# Side-chain choices for a minibinder against human Mucin-6

The binder covered a mixed surface of human Mucin-6 (MUC6): hydrophobic side chains on several strands, a short helix bearing a tryptophan, and loops offering charges and exposed backbone. All structures and binding effects here were computed, not measured, and may be mistaken.

Target sequence: GHCSLEGGSFVTTFDARPYRFHGTCTYILLQSPQLPEDGALMAVYDKSGVSHSETSLVAVVYLSRQDKIVISQDEVVTNNGEAKWLPYKTRNITVFRQTSTHLQMATSFGLELVVQLRPIFQAYVTVGPQFRGQTRGLCGNFNGDTTDDFTTSMGIAEGTASLFVDSWRAGNCPAALERETDPCS

Starting binder: DIRELVKKLIEESMKLLEEAKKAGDLQAVRELFRAIMMLTEALKTGDPEKISEALLELSEALIEVAEKRGDPEAVELLLEAQELLRKALEENNPELIKEAIKLIAEAAELLG

Backbone model:
Amino acid sequence: GHCSLEGGSFVTTFDARPYRFHGTCTYILLQSPQLPEDGALMAVYDKSGVSHSETSLVAVVYLSRQDKIVISQDEVVTNNGEAKWLPYKTRNITVFRQTSTHLQMATSFGLELVVQLRPIFQAYVTVGPQFRGQTRGLCGNFNGDTTDDFTTSMGIAEGTASLFVDSWRAGNCPAALERETDPCS
Amino acid sequence: DIRELVKKLIEESMKLLEEAKKAGDLQAVRELFRAIMMLTEALKTGDPEKISEALLELSEALIEVAEKRGDPEAVELLLEAQELLRKALEENNPELIKEAIKLIAEAAELLG
């Protein structure tokens, strides 16, 4: 399964459903019982420093009971707040520089993350077949059916991306309705 | 009935989730998100085993919260609830599930 986070907040789910949203929050990208130690992959979005209201990916976070690995647009990789030299290894995770512009996080549990650092910060998530039907978050549920990929954190299938994305907020940030939409869009 | 008790517990847990978001406690957010989702999905099935498993996960998440706040009374309630849930699974006894839900709700109230 492949999920991508590209450009101006474009997402393509594990079931190949594309959508776009505007938000400045931390979101649950992927959560699954297949991730050890209650792991979750999270995406951080913020304004890109452009005067327009567009938002973009600024960091990806892998969080478990033991690790908080952050890969950010400033090209620094941290675990639990400490900057790490690459290649960086834990028991189940290796983070390394794939190319001059790409970092890769490889794991023993079927999750792979590739982060493009330049020219635009983007992320590509690959999961093994054991994840089929067992994912939740912005990457969808990986069940081969795009009609329910917009399933909210309460288990409700929505027809719009905005309600779906808003339900997966993991930080102290206003919901899209509370902001009354982006003033520049 | 168990369904209504679970619905109320989900509402209480959502309040704790929002508090964790406001506090910037990303670990609590991760744990509560997972537990609440499991419980919501289990409720849709109506399967007592799935509900009990989800309640065990919620209890574990709340124990972590209670320990961080230094609330041993909440921890005791949650540990007792987990024992009841494990027994409910062994005996197929839904009355033990109801008792566990009430203990978890009591602990959530202490933490809120």

The 112-residue binder mainly used helix 2, where F33 lay against the target's I28, S153 and W168 to A170, and R30 reached the target's Q31, D38 and L63. Each mutant was compared with the parent sequence, meaning the best design up to that point.

## Beside the target's D38

The first change, E31->R, replaced a helix 2 glutamate that only grazed target D38. Upon this change, the complex was predicted to form as readily as before. R31 made a salt bridge with D38 but approached target R65, while binder R30 lost its own bridge to D38. These effects may have cancelled.

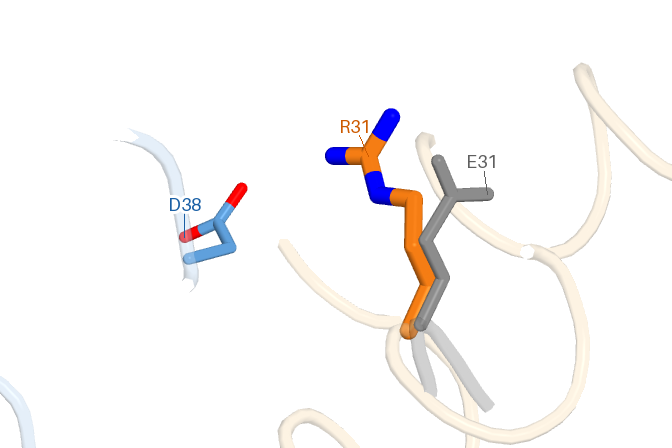
E31->R beside target D38, with the old side chain gray, the new one orange and target residues blue. In every panel, a dashed line is a polar contact in that particular model; only those that persist from model to model count as bonds in the text.

E31->D shortened the same glutamate: a worse predicted binder. It could not be placed reliably on the target. An acid near target D38 seemed unfavorable, but the contacts did not explain why aspartate fared worse than glutamate.

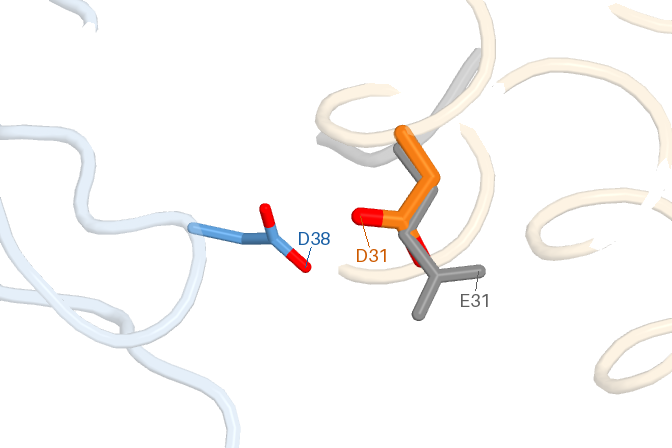
E31->D, shown with target D38.

E31->L, making that lightly contacting position hydrophobic, was a predicted improvement and became the parent sequence. L31 rested against target D38, although binder R30 again lost its salt bridge. Leucine probably helped by adding contact without repelling either D38 or R65 on the target.

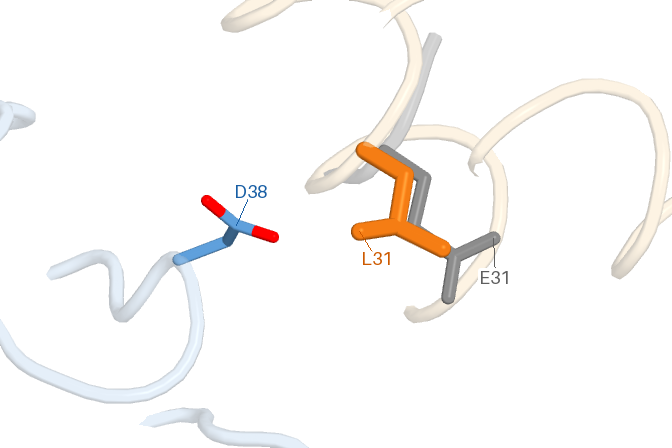
E31->L, shown with target D38.

## Around the target's M154, L63 and R169

M14->I changed a helix 1 methionine that leaned on target M154. With isoleucine, the modelled complex formed about as readily, and the parent stayed. I14 kept that contact, apparently trading one hydrophobic side chain for an equivalent.

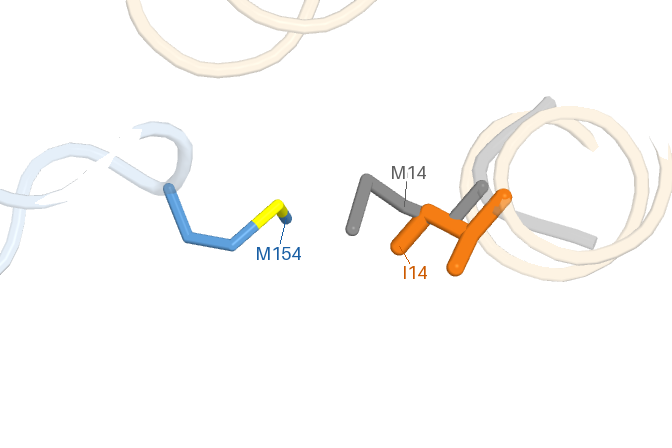
M14->I, shown with target M154.

Q27->M replaced a helix 2 glutamine that touched target L63 and hydrogen-bonded to the backbone of target S64: a far worse binder, by prediction. No dependable binding arrangement emerged, leaving no contacts to explain the drop.

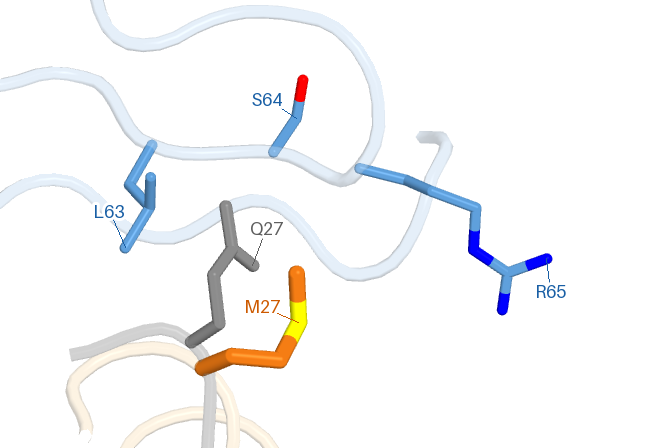
Q27->M with target L63, S64 and R65.

Next door, L26->V trimmed a leucine lying against target A170, and was a computed regression from the parent sequence. V26 touched target L63 instead, and binder K21 lost its packing against target R169. The shorter, beta-branched valine may have seated the helix less well.

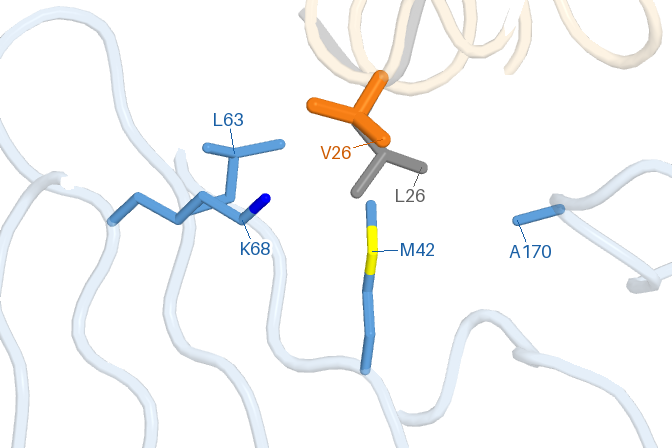
L26->V with target M42, L63, K68 and A170.

M14->R returned to the methionine beside target M154. Upon this change, the complex was expected to form more readily, and R14 was carried forward. It still contacted M154 and added a hydrogen bond to the backbone of target S153. Arginine probably suited the site because its long stem supplied packing while its tip could donate hydrogen bonds.

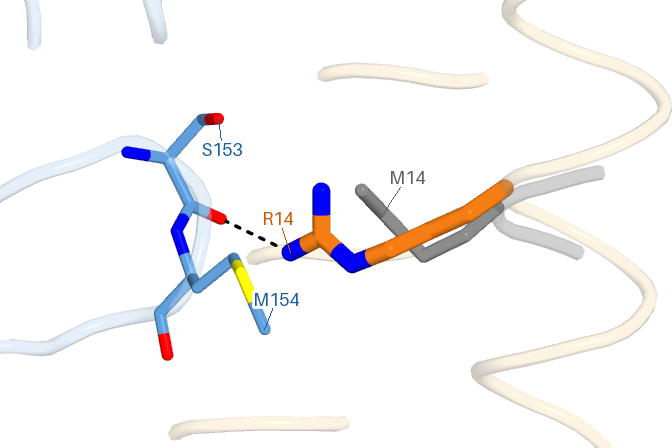
M14->R with target S153 and M154.

K21->Q altered a helix 1 lysine that hydrogen-bonded to the target's R169 backbone and lay along its A170 and G171: a much poorer predicted binder. Its placement became uncertain. Glutamine may have lacked the reach or charge to hold that loop.

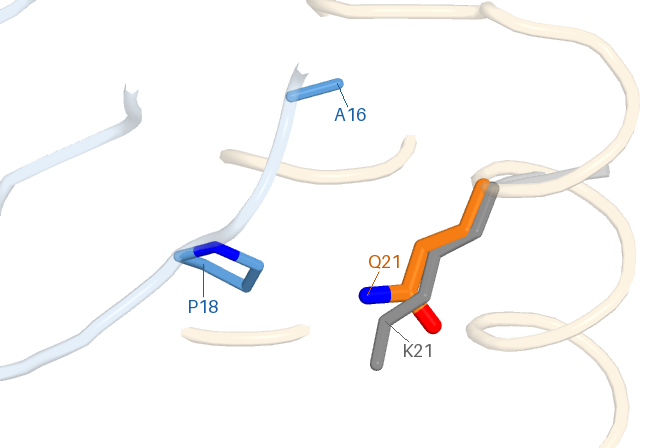
K21->Q with target A16 and P18, the parent overlaid on the mutant's pose.

T40->H enlarged a helix 2 threonine that just brushed target M154, with no predicted advance on the parent sequence. H40 met M154 and hydrogen-bonded to its backbone, but binder L26 and R34 lost packing elsewhere, perhaps offsetting the gain.

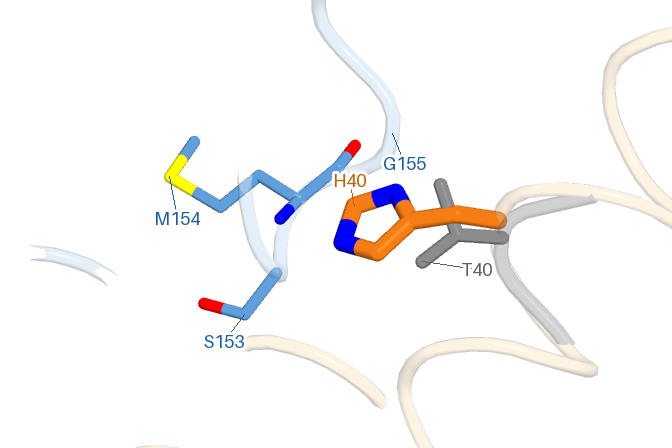
T40->H with target S153, M154 and G155.

Upon T40->I at the same marginal contact, the modelled complex formed more readily, so I40 joined the parent sequence. It settled against target M154 with no contacts lost elsewhere. A larger hydrophobic side chain likely matched the nonpolar methionine better than threonine had.

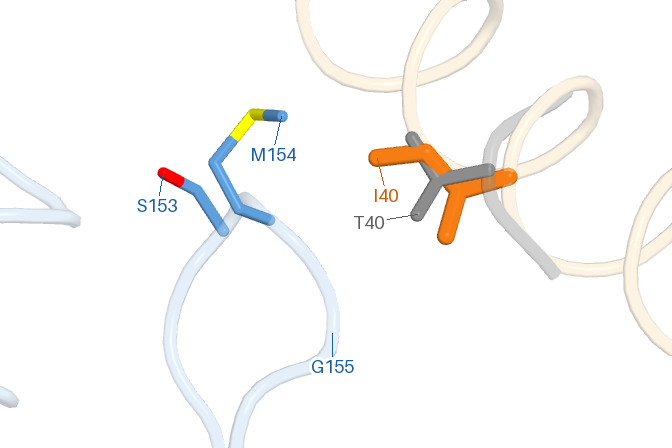
T40->I with target S153, M154 and G155.

## The central helix face and its flanks

K21->I + R34->E changed both the lysine on the target's R169 loop and a helix 2 arginine that touched target P33 and salt-bridged target D38: a far worse predicted binder. No trustworthy model of the complex resulted. Isoleucine could not supply lysine's hydrogen bond, and glutamate probably repelled D38, but their effects could not be separated.

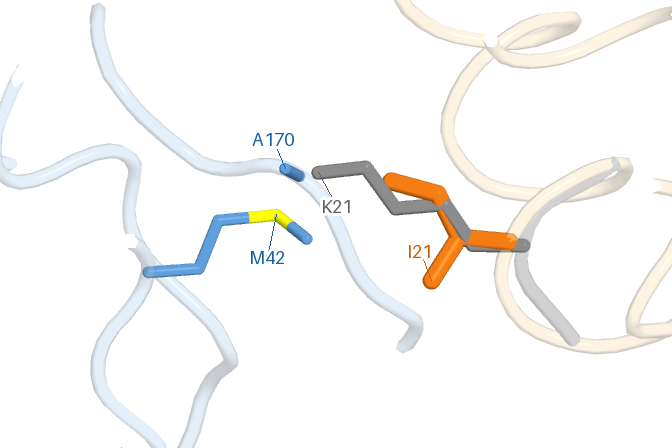
K21->I with target M42 and A170, the parent overlaid on the mutant's pose.

R34->N + M37->W replaced that same arginine and a methionine lying against target R136, S153 and W168. The pair was a computed improvement on the parent sequence, and both changes were kept. N34 hydrogen-bonded to target D38 and R136, while W37 retained methionine's partners and added target T151 and G155. Binder E41 lost its salt bridge to R136. Broader packing, the new hydrogen bonds or both may have outweighed that loss.

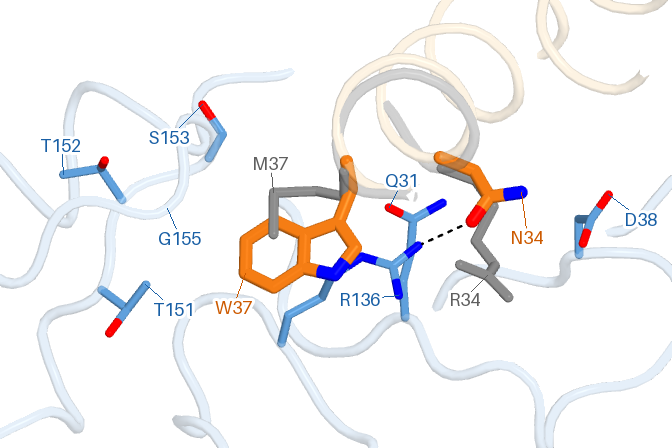
R34->N + M37->W with target D38, R136, T151, S153 and G155.

L26->K + N34->R changed a leucine now touching target M42 and the asparagine linking target D38 and R136. With both changes, the complex was predicted to form far less readily, and its geometry was unresolved. Lysine may have been a poor fit for a hydrophobic patch, or arginine, tolerated earlier, may have crowded binder W37.

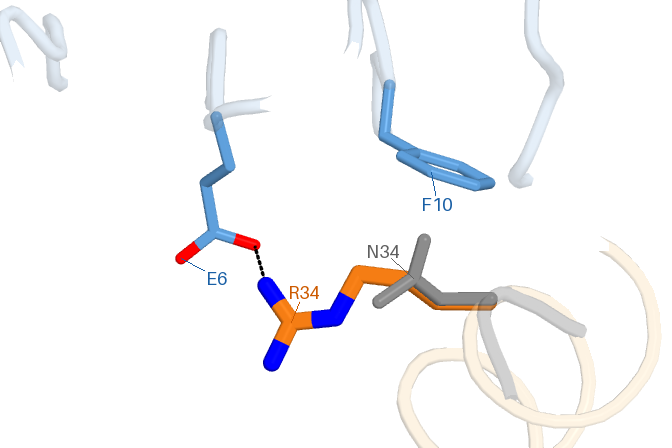
N34->R with target E6 and F10, the parent overlaid on the mutant's pose.

## Helices 2 and 3 at the target's acidic loop

E57->M removed a helix 3 negative charge close to target D38: essentially no change in predicted binding. M57 scarcely reached D38, suggesting that relieving the repulsion alone was not enough.

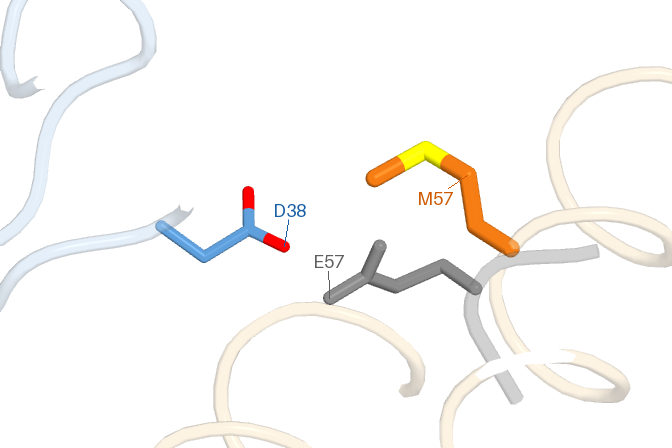
E57->M, shown with target D38.

E57->K reversed that same charge. It was a slight predicted improvement on the parent sequence and was retained. K57 lay against target D38 and formed a salt bridge with it, probably providing an attraction that methionine could not.

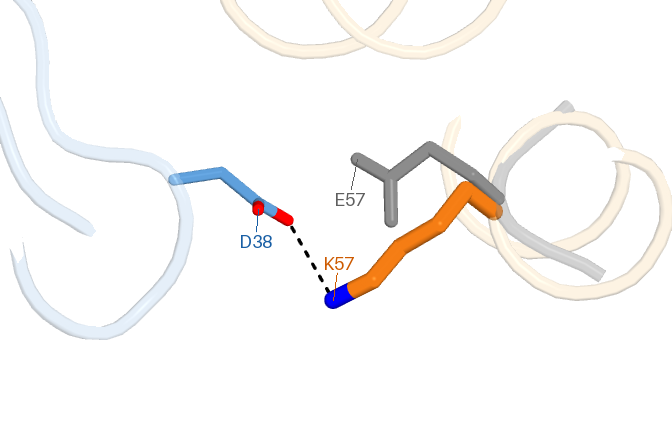
E57->K, shown with target D38.

N34->Y replaced the asparagine hydrogen-bonded to target D38 and R136. Afterwards the computed complex formed about as readily, and N34 stayed. Y34 touched D38 without those bonds, while binder W37 gained target Q31, S32 and P33 and lost target T151. Added packing may have compensated for the missing polar contacts.

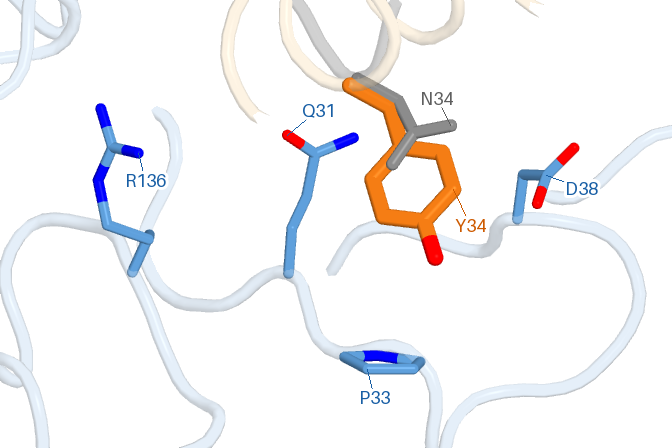
N34->Y with target Q31, P33, D38 and R136.

## The edge at the target's L63 and S64

Q27->S shortened the glutamine that contacted target L63 and the S64 backbone: no real difference in expected binding. S27 only skimmed L63 and lacked the S64 hydrogen bond, while binder K21 gained a backbone hydrogen bond with target N172. The S64 bond thus appeared dispensable.

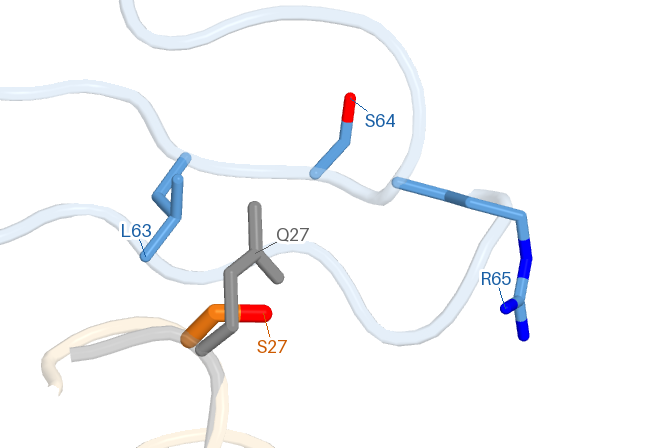
Q27->S with target L63, S64 and R65.

Q27->Y put a ring in place of the same glutamine, and was predicted to be level with the parent sequence, which again stood. Y27 kept the contact with target L63 and hydrogen-bonded to target N80. Since glutamine, serine and tyrosine were tolerated and methionine was not, a polar group may have mattered more than size.

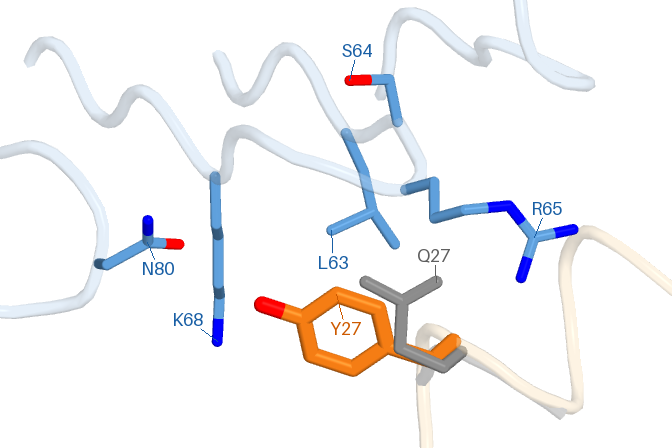
Q27->Y with target L63, S64, R65, K68 and N80.

## The interface as a whole

The best design carried M14->R + E31->L + R34->N + M37->W + T40->I + E57->K. It was predicted to bind far better than the start, with a confidently modelled interface.

Final binder: DIRELVKKLIEESRKLLEEAKKAGDLQAVRLLFNAIWMLIEALKTGDPEKISEALLKLSEALIEVAEKRGDPEAVELLLEAQELLRKALEENNPELIKEAIKLIAEAAELLG

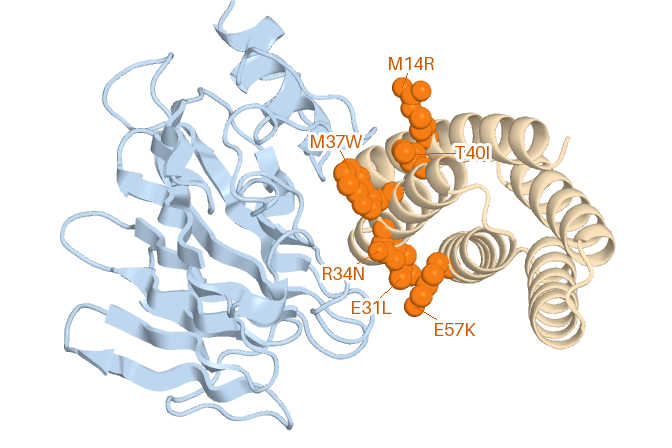
The final complex, with the target pale blue, the binder pale orange and side chains differing from the start as orange spheres.

The predictions favored a helix 2 face built around binder R30 and F33, which made extensive contacts but were never varied. Beside them, a large aromatic at 37, against target R136 and W168, was favored together with a neutral hydrogen-bonding residue at 34, where tyrosine served about as well as asparagine.

Around target M154, they favored hydrophobic isoleucine at binder position 40 and long-stemmed arginine at 14, although its hydrogen bond to target S153 was absent from the final model. Near target D38, they favored leucine at binder position 31 and, slightly, lysine at 57. They also favored keeping binder K21 on the target's R169 loop, leucine at 26 and a polar group at 27.

The binder residues to avoid, by the same predictions, were acids at 31, valine at 26, methionine at 27 and glutamine at 21, along with the pairs I21 with E34 and K26 with R34.